The target is heme exporter protein A from Gammaproteobacteria: MPAPLQQAPLLQASQLYCERDERVLFARLDFTLHSGELVQVEGPNGAGKTTLMRSLTGLNQYFEGEVRWRGYSLAQDTTAFHAETLALGHHSGIKLPLTPTENLRWIAAARGISLHDLDARIAFSLDAVGLSGFEHQPAHTLSAGQKRRITLARLFLEPATLWVLDEPFSAIDKAGVAALEGLLGDHIQRGGAALVVTHHDLRLARPHHRLLLGQGRRGEWQWQEAVAA

The starting binder is a nanobody, numbered sequentially along its chain: EVQLVESGGGLVQAGGSLRLSCAASGSIGISGVRRWYRQAPGKQRELVASISFFGVTQYVDSVKGRFTISRDNAENTLYLQMNSLKPEDTAVYYCWDYNDYFSGREYWGQGTQVTVSS

In silico complex, binder last:
Amino acid sequence: MPAPLQQAPLLQASQLYCERDERVLFARLDFTLHSGELVQVEGPNGAGKTTLMRSLTGLNQYFEGEVRWRGYSLAQDTTAFHAETLALGHHSGIKLPLTPTENLRWIAAARGISLHDLDARIAFSLDAVGLSGFEHQPAHTLSAGQKRRITLARLFLEPATLWVLDEPFSAIDKAGVAALEGLLGDHIQRGGAALVVTHHDLRLARPHHRLLLGQGRRGEWQWQEAVAA
Amino acid sequence: EVQLVESGGGLVQAGGSLRLSCAASGSIGISGVRRWYRQAPGKQRELVASISFFGVTQYVDSVKGRFTISRDNAENTLYLQMNSLKPEDTAVYYCWDYNDYFSGREYWGQGTQVTVSS
């Protein structure tokens, strides 16, 4: 039987350069990400991990280089990229006066999610992250871990090919960490892709790539290719 | 198609214990929410216990402290440990799974009989 053809890259980062306050965060940064792959982004605090994630997702425009989604430059059109990407930042982005249900309803509307069962799906997504019983109280009354879970509920509500997750394990207990690792594994197994900023040692069934930032004063970085076991 | 199959029911004396299992036939995956329901003769089906994807459990008051819901990720199996059984726990117990968040599909098992004699 013939070998399967290689899939075209989903995300390509080429010659990325970013400087902040006269400090080079990353320089000449190249990588590709294919269907079924995960990149763990690591580095010391202040190494530019969040800046890289914001640059890759179009939330930071102050960088040089190019990002392509399915071969098309994001400088030309970001519509397909944003439709296929779910980005969860370091800060939750939830509206603290609103309930978990209201937050997710607002996000679904902003994302153009047109489901006739939206409220039922929101309820199941909140139940999935363990917020049953908290759906209708203002988010500011919740613990940091509970607020994090509102954001994580989006993974169950919004279909996406690419997940961009910045510190998703913050304020999550040991059982939640294991559950989120399982969710990441399932996403990758189904042909999705992920970029994950974390210092947590991810325990996944499949090997994953690592991108290490902050490897020197000139924006040096290291790429550790996933190696089949 | 996913098919849920319960096992572990039977006849037991009051004060005894049983462990129910629910296995999925089909592809192995991570369910979002799993629940046990029960239905006594002539009564409506009622929720007994649920476990979220992140492991948060809930129980109906009548079984709290006596029943424990759990899951085994390696075996893709849902469990209900039932201790200190009472005659009023007699019912058909059903496994429930919400396994397709984007389509909103629910899956039910066929049920397993639990009978508690005095």

The site is mostly helical. Target F124, A128, V129, L152, F156, A179 and L183 form a nonpolar surface, with charged R121, D127 and R149 nearby, and all three binder CDR loops reach it. All structures and outcomes here are computed predictions, untested by experiment. Each round modifies the parent sequence, meaning the best design so far.

Round 1 makes G55M in CDR2, where the glycine has no lasting contact with the target. For this binder, the change is predicted to help binding, and it is kept. M55 rests against target A175, probably adding nonpolar contact that glycine cannot supply.

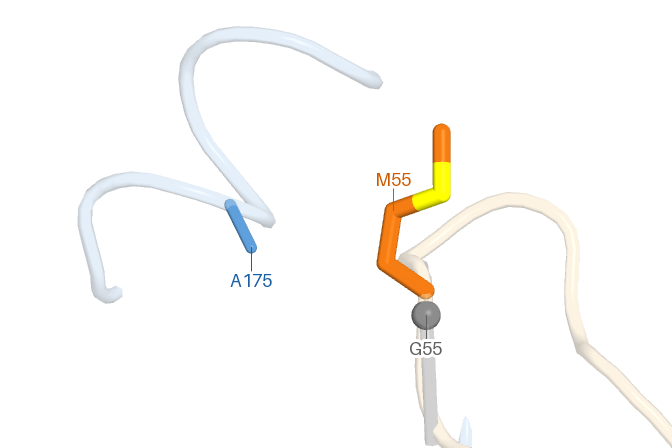
G55M beside target A175, with the old side chain gray, the new one orange and target residues blue. Throughout, dashed lines are the polar contacts of just the one model drawn; the description keeps to bonds found in a majority of the models.

Round 2 pairs F54Y with V56A in CDR2. F54 shares a backbone hydrogen bond with target A128 and sits among V129, R149, L152, F156, G176 and A179, while binder V56 touches target G130. What the pair produces is weaker predicted binding, so it is dropped. No reliable pose emerges. A hydroxyl may be unwelcome in this largely nonpolar pocket, but shortening V56 could also contribute.

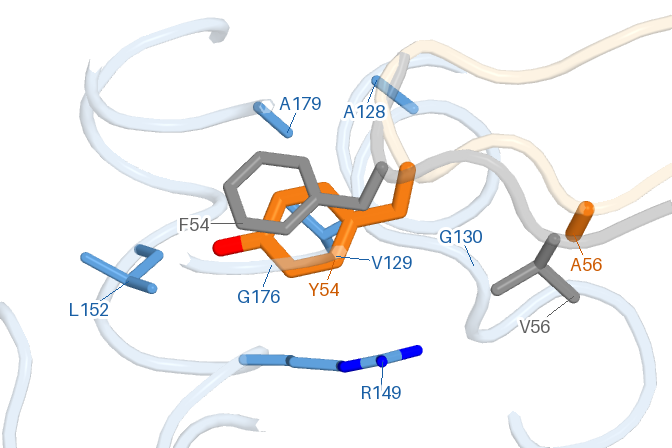
F54Y and V56A with target A128, V129, G130, R149 and L152.

Round 3 combines V33R, at a CDR1 valine touching target D127, with F54W at the pocket phenylalanine. These changes hurt predicted binding badly, and neither is kept. The binder cannot be placed with confidence. Either larger side chain might crowd the interface, even though arginine could in principle pair with D127.

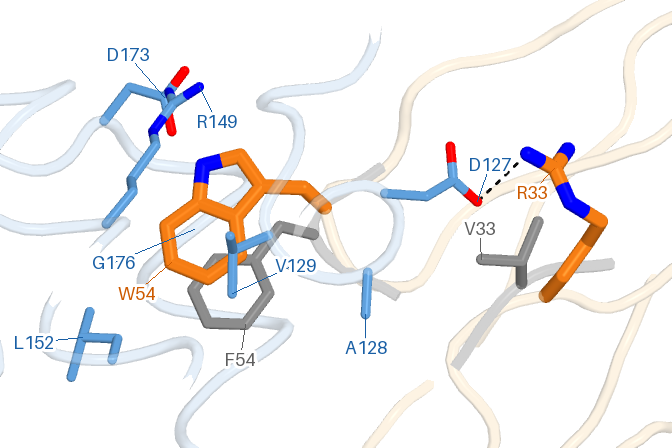
F54W and V33R with target D127, A128, V129, R149 and L152.

Round 4 makes I28Q and R35H in CDR1. I28 has no stable target contact, whereas R35 forms a salt bridge with target D127. The variant's computed affinity, compared with that of the parent sequence, is lower, and it is set aside. Q28 only grazes target R190, and H35 finds no steady partner. Losing the charge pair is a plausible cause, though it is not tested alone.

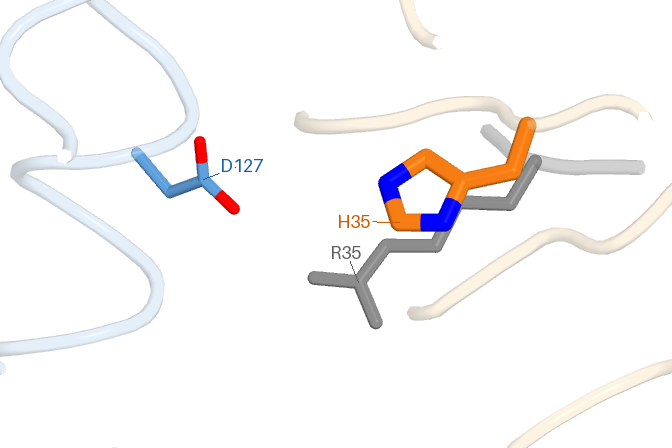
R35H with target D127.

Round 5 tries Q58K at a CDR2 glutamine that brushes target S132. With this change, the binder is expected to bind about as before, so the parent sequence stands. K58 hydrogen bonds to S132, but binder I30 and Y101 lose contacts, which may offset the gain.

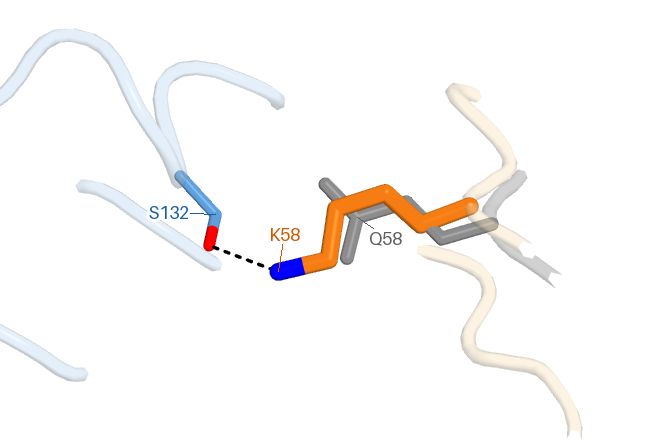
Q58K with target S132.

Round 6 makes D100N in CDR3, where the aspartate lies against target R121 and F124. In the prediction, this variant engages the target more strongly than the parent sequence does, and replaces it. N100 now meets target F156. A neutral amide probably costs less than a carboxylate to hold beside aromatic rings.

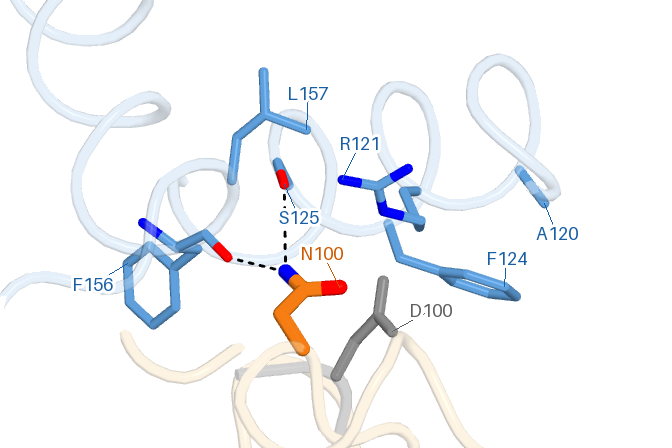
D100N with target R121, F124, F156 and their neighbours.

Round 7 tests G32A at a CDR1 glycine in marginal contact with target A128 and F156. For this binder, the change is roughly neutral for predicted binding and is not retained. A32 settles against F156 while binder N100 loses that contact, suggesting an even trade.

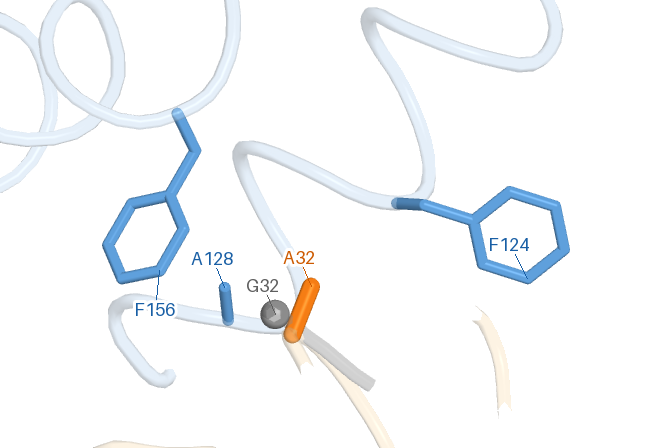
G32A with target F124, A128 and F156.

Round 8 couples S52G with F54Y. S52 leans on target A128, and F54 occupies its pocket by target V129 and L152. What the pair produces is much weaker modelled binding, and it is discarded. There is no dependable pose to inspect. Glycine may loosen CDR2, and tyrosine may fit the pocket poorly, but their effects cannot be separated.

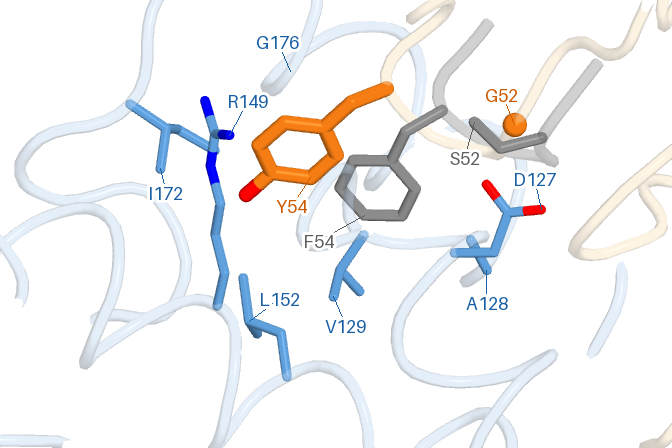
F54Y and S52G with target D127, A128, V129, R149 and L152.

Round 9 brings us to G32A with F54L, replacing the glycine that skims target A128 and F156 and the pocket phenylalanine. Together they help predicted binding, and both carry forward. The pose shifts, with A32 meeting target F124, D127 and A128. L54 keeps the backbone hydrogen bond and contacts target V129, A179 and L180. Binder M55 gains contact with target A175 and A179, while binder R35 loses its salt bridge.

Since G32A alone is neutral in the same parent sequence, F54L appears to make the difference, possibly in concert with A32. A smaller, branched side chain may let the loop seat better.

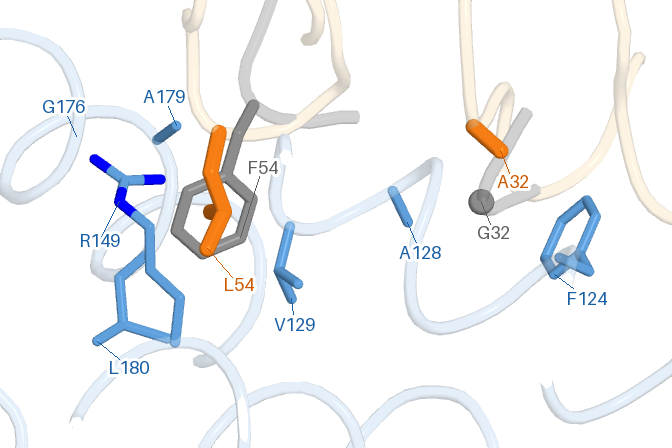
F54L and G32A with target F124, A128, V129, A179 and L180.

Round 10 makes F53Y and G104I. F53 shares a backbone hydrogen bond with target A128 and lies against A128, F156 and L183, while G104 in CDR3 has no steady partner. With these changes, the binder is predicted to bind more avidly, and both are kept. Y53 preserves the phenylalanine's contacts, I104 reaches target A120, R121 and F124, and binder L54 picks up target L152 and F156. The new nonpolar surface at 104 is an attractive explanation, although Y53 may contribute.

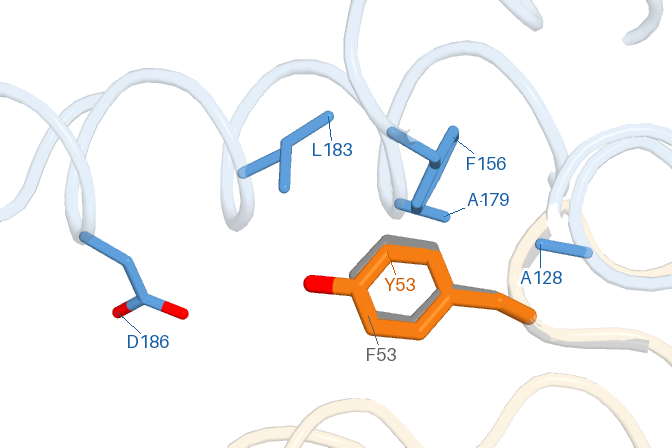
F53Y with target A128, F156, A179, L183 and D186.

Round 11 tries V33L and I104L. V33 touches target D127, and I104 covers target A120, R121 and F124. The modelled variant engages the target about as strongly as the parent sequence, which stays in place. Both leucines keep the same partners, suggesting that these positions tolerate modest differences in aliphatic shape.

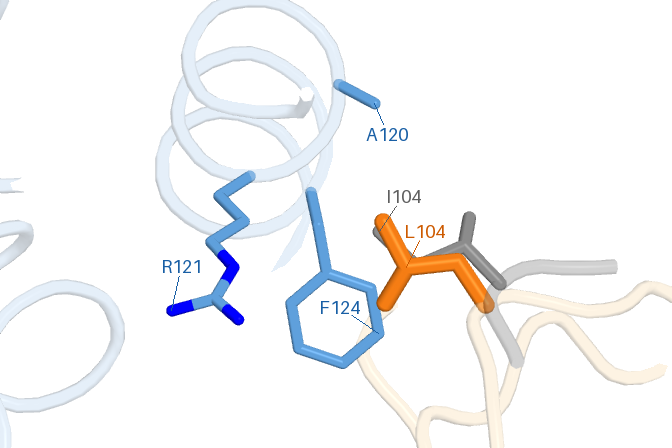
I104L with target A120, R121 and F124.

Round 12 makes V56E at the valine resting on target G130. For this binder, the change is essentially neutral for computed binding and is not adopted. E56 retains that contact and forms a salt bridge with target R149, but also approaches target D173. Repulsion between the two acids may cancel the benefit.

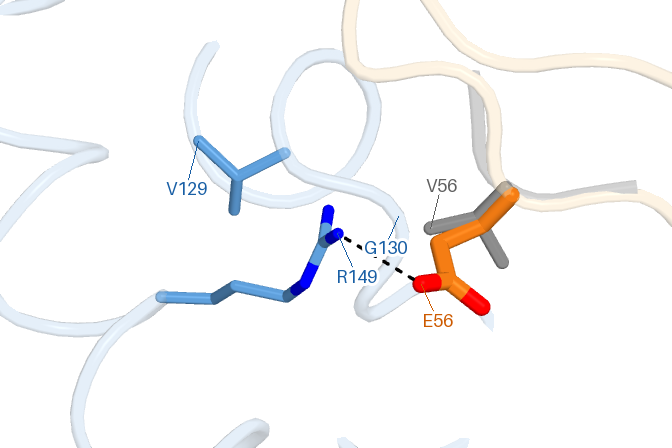
V56E with target V129, G130 and R149.

Round 13 combines V56L, at the same valine, with I104G, which removes the side chain lying on target A120, R121 and F124. What the pair produces is far weaker predicted binding, so the parent sequence remains. L56 still touches target G130, but G104 scarcely reaches target H116 and R121. The pose shifts, and binder I30 and A32 lose target F124, although the binder's R35 salt bridge returns. Loss of CDR3 packing would fit rounds 10 and 11, but V56L cannot be excluded.

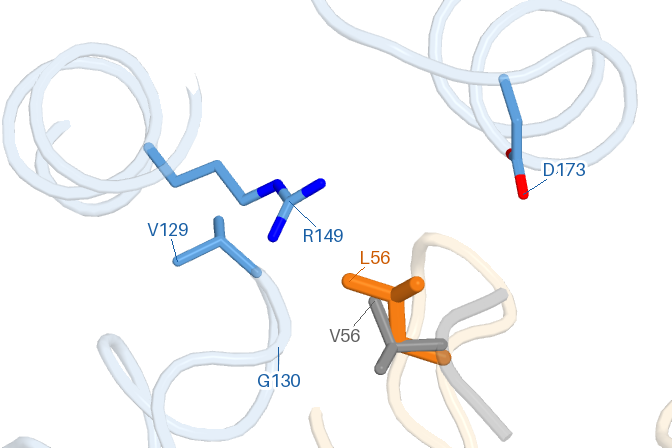
V56L with target V129, G130, R149 and D173.

Round 14 concerns V33L and Y98H. V33 contacts target D127, and Y98 in CDR3 lies against target F124. The pair helps predicted binding and is kept. L33 still touches D127, while H98 retains F124 and adds a hydrogen bond to D127. That bond is a likely contributor, given the neutral result that includes V33L in round 11, but neither change is tested alone.

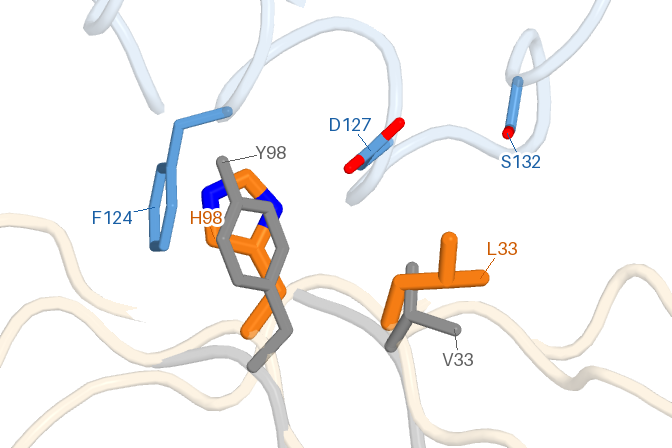
Y98H and V33L with target F124, D127 and S132.

The best design carries G32A, L33 in place of V33, and the changes F53Y, F54L, G55M, Y98H, D100N and G104I. Its predicted binding is far better than that of the starting binder, and its interface is confidently modelled. Its sequence is: EVQLVESGGGLVQAGGSLRLSCAASGSIGISALRRWYRQAPGKQRELVASISYLMVTQYVDSVKGRFTISRDNAENTLYLQMNSLKPEDTAVYYCWDHNNYFSIREYWGQGTQVTVSS

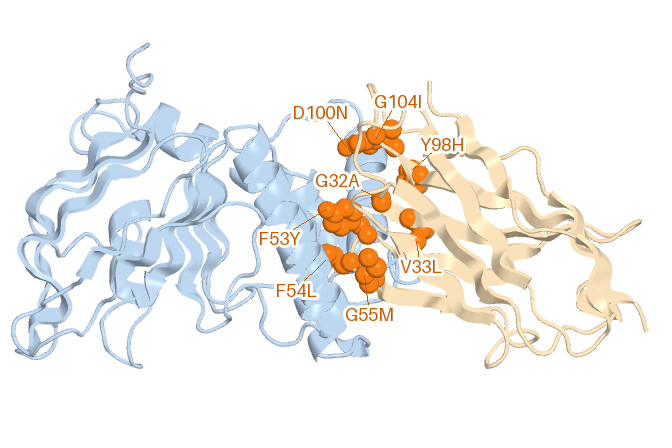
The final complex, with the target pale blue, the binder pale orange and side chains that differ from the start as orange spheres.

The predictions favor a mainly nonpolar interface with a few well-placed hydrogen bonds. In CDR2, that means an aromatic residue at 53 against target F156 and L183, leucine at 54 by target V129, A179 and L180, and methionine at 55 over target A175. The backbones of 53 and 54 both bond to target A128. Around target F124, they favor binder I30, a small A32, a neutral amide at 100 and isoleucine or leucine at 104. Target D127 is met by an aliphatic residue at 33 and a hydrogen-bonding histidine at 98.

The predictions argue against tyrosine or tryptophan at 54, arginine at 33, and glycine at 52 or 104, though all of that evidence comes from paired changes. Added charge at 56 or 58 brings no clear predicted gain, and the best design does without the binder's R35 salt bridge, so close packing appears to matter more here than extra charge pairs.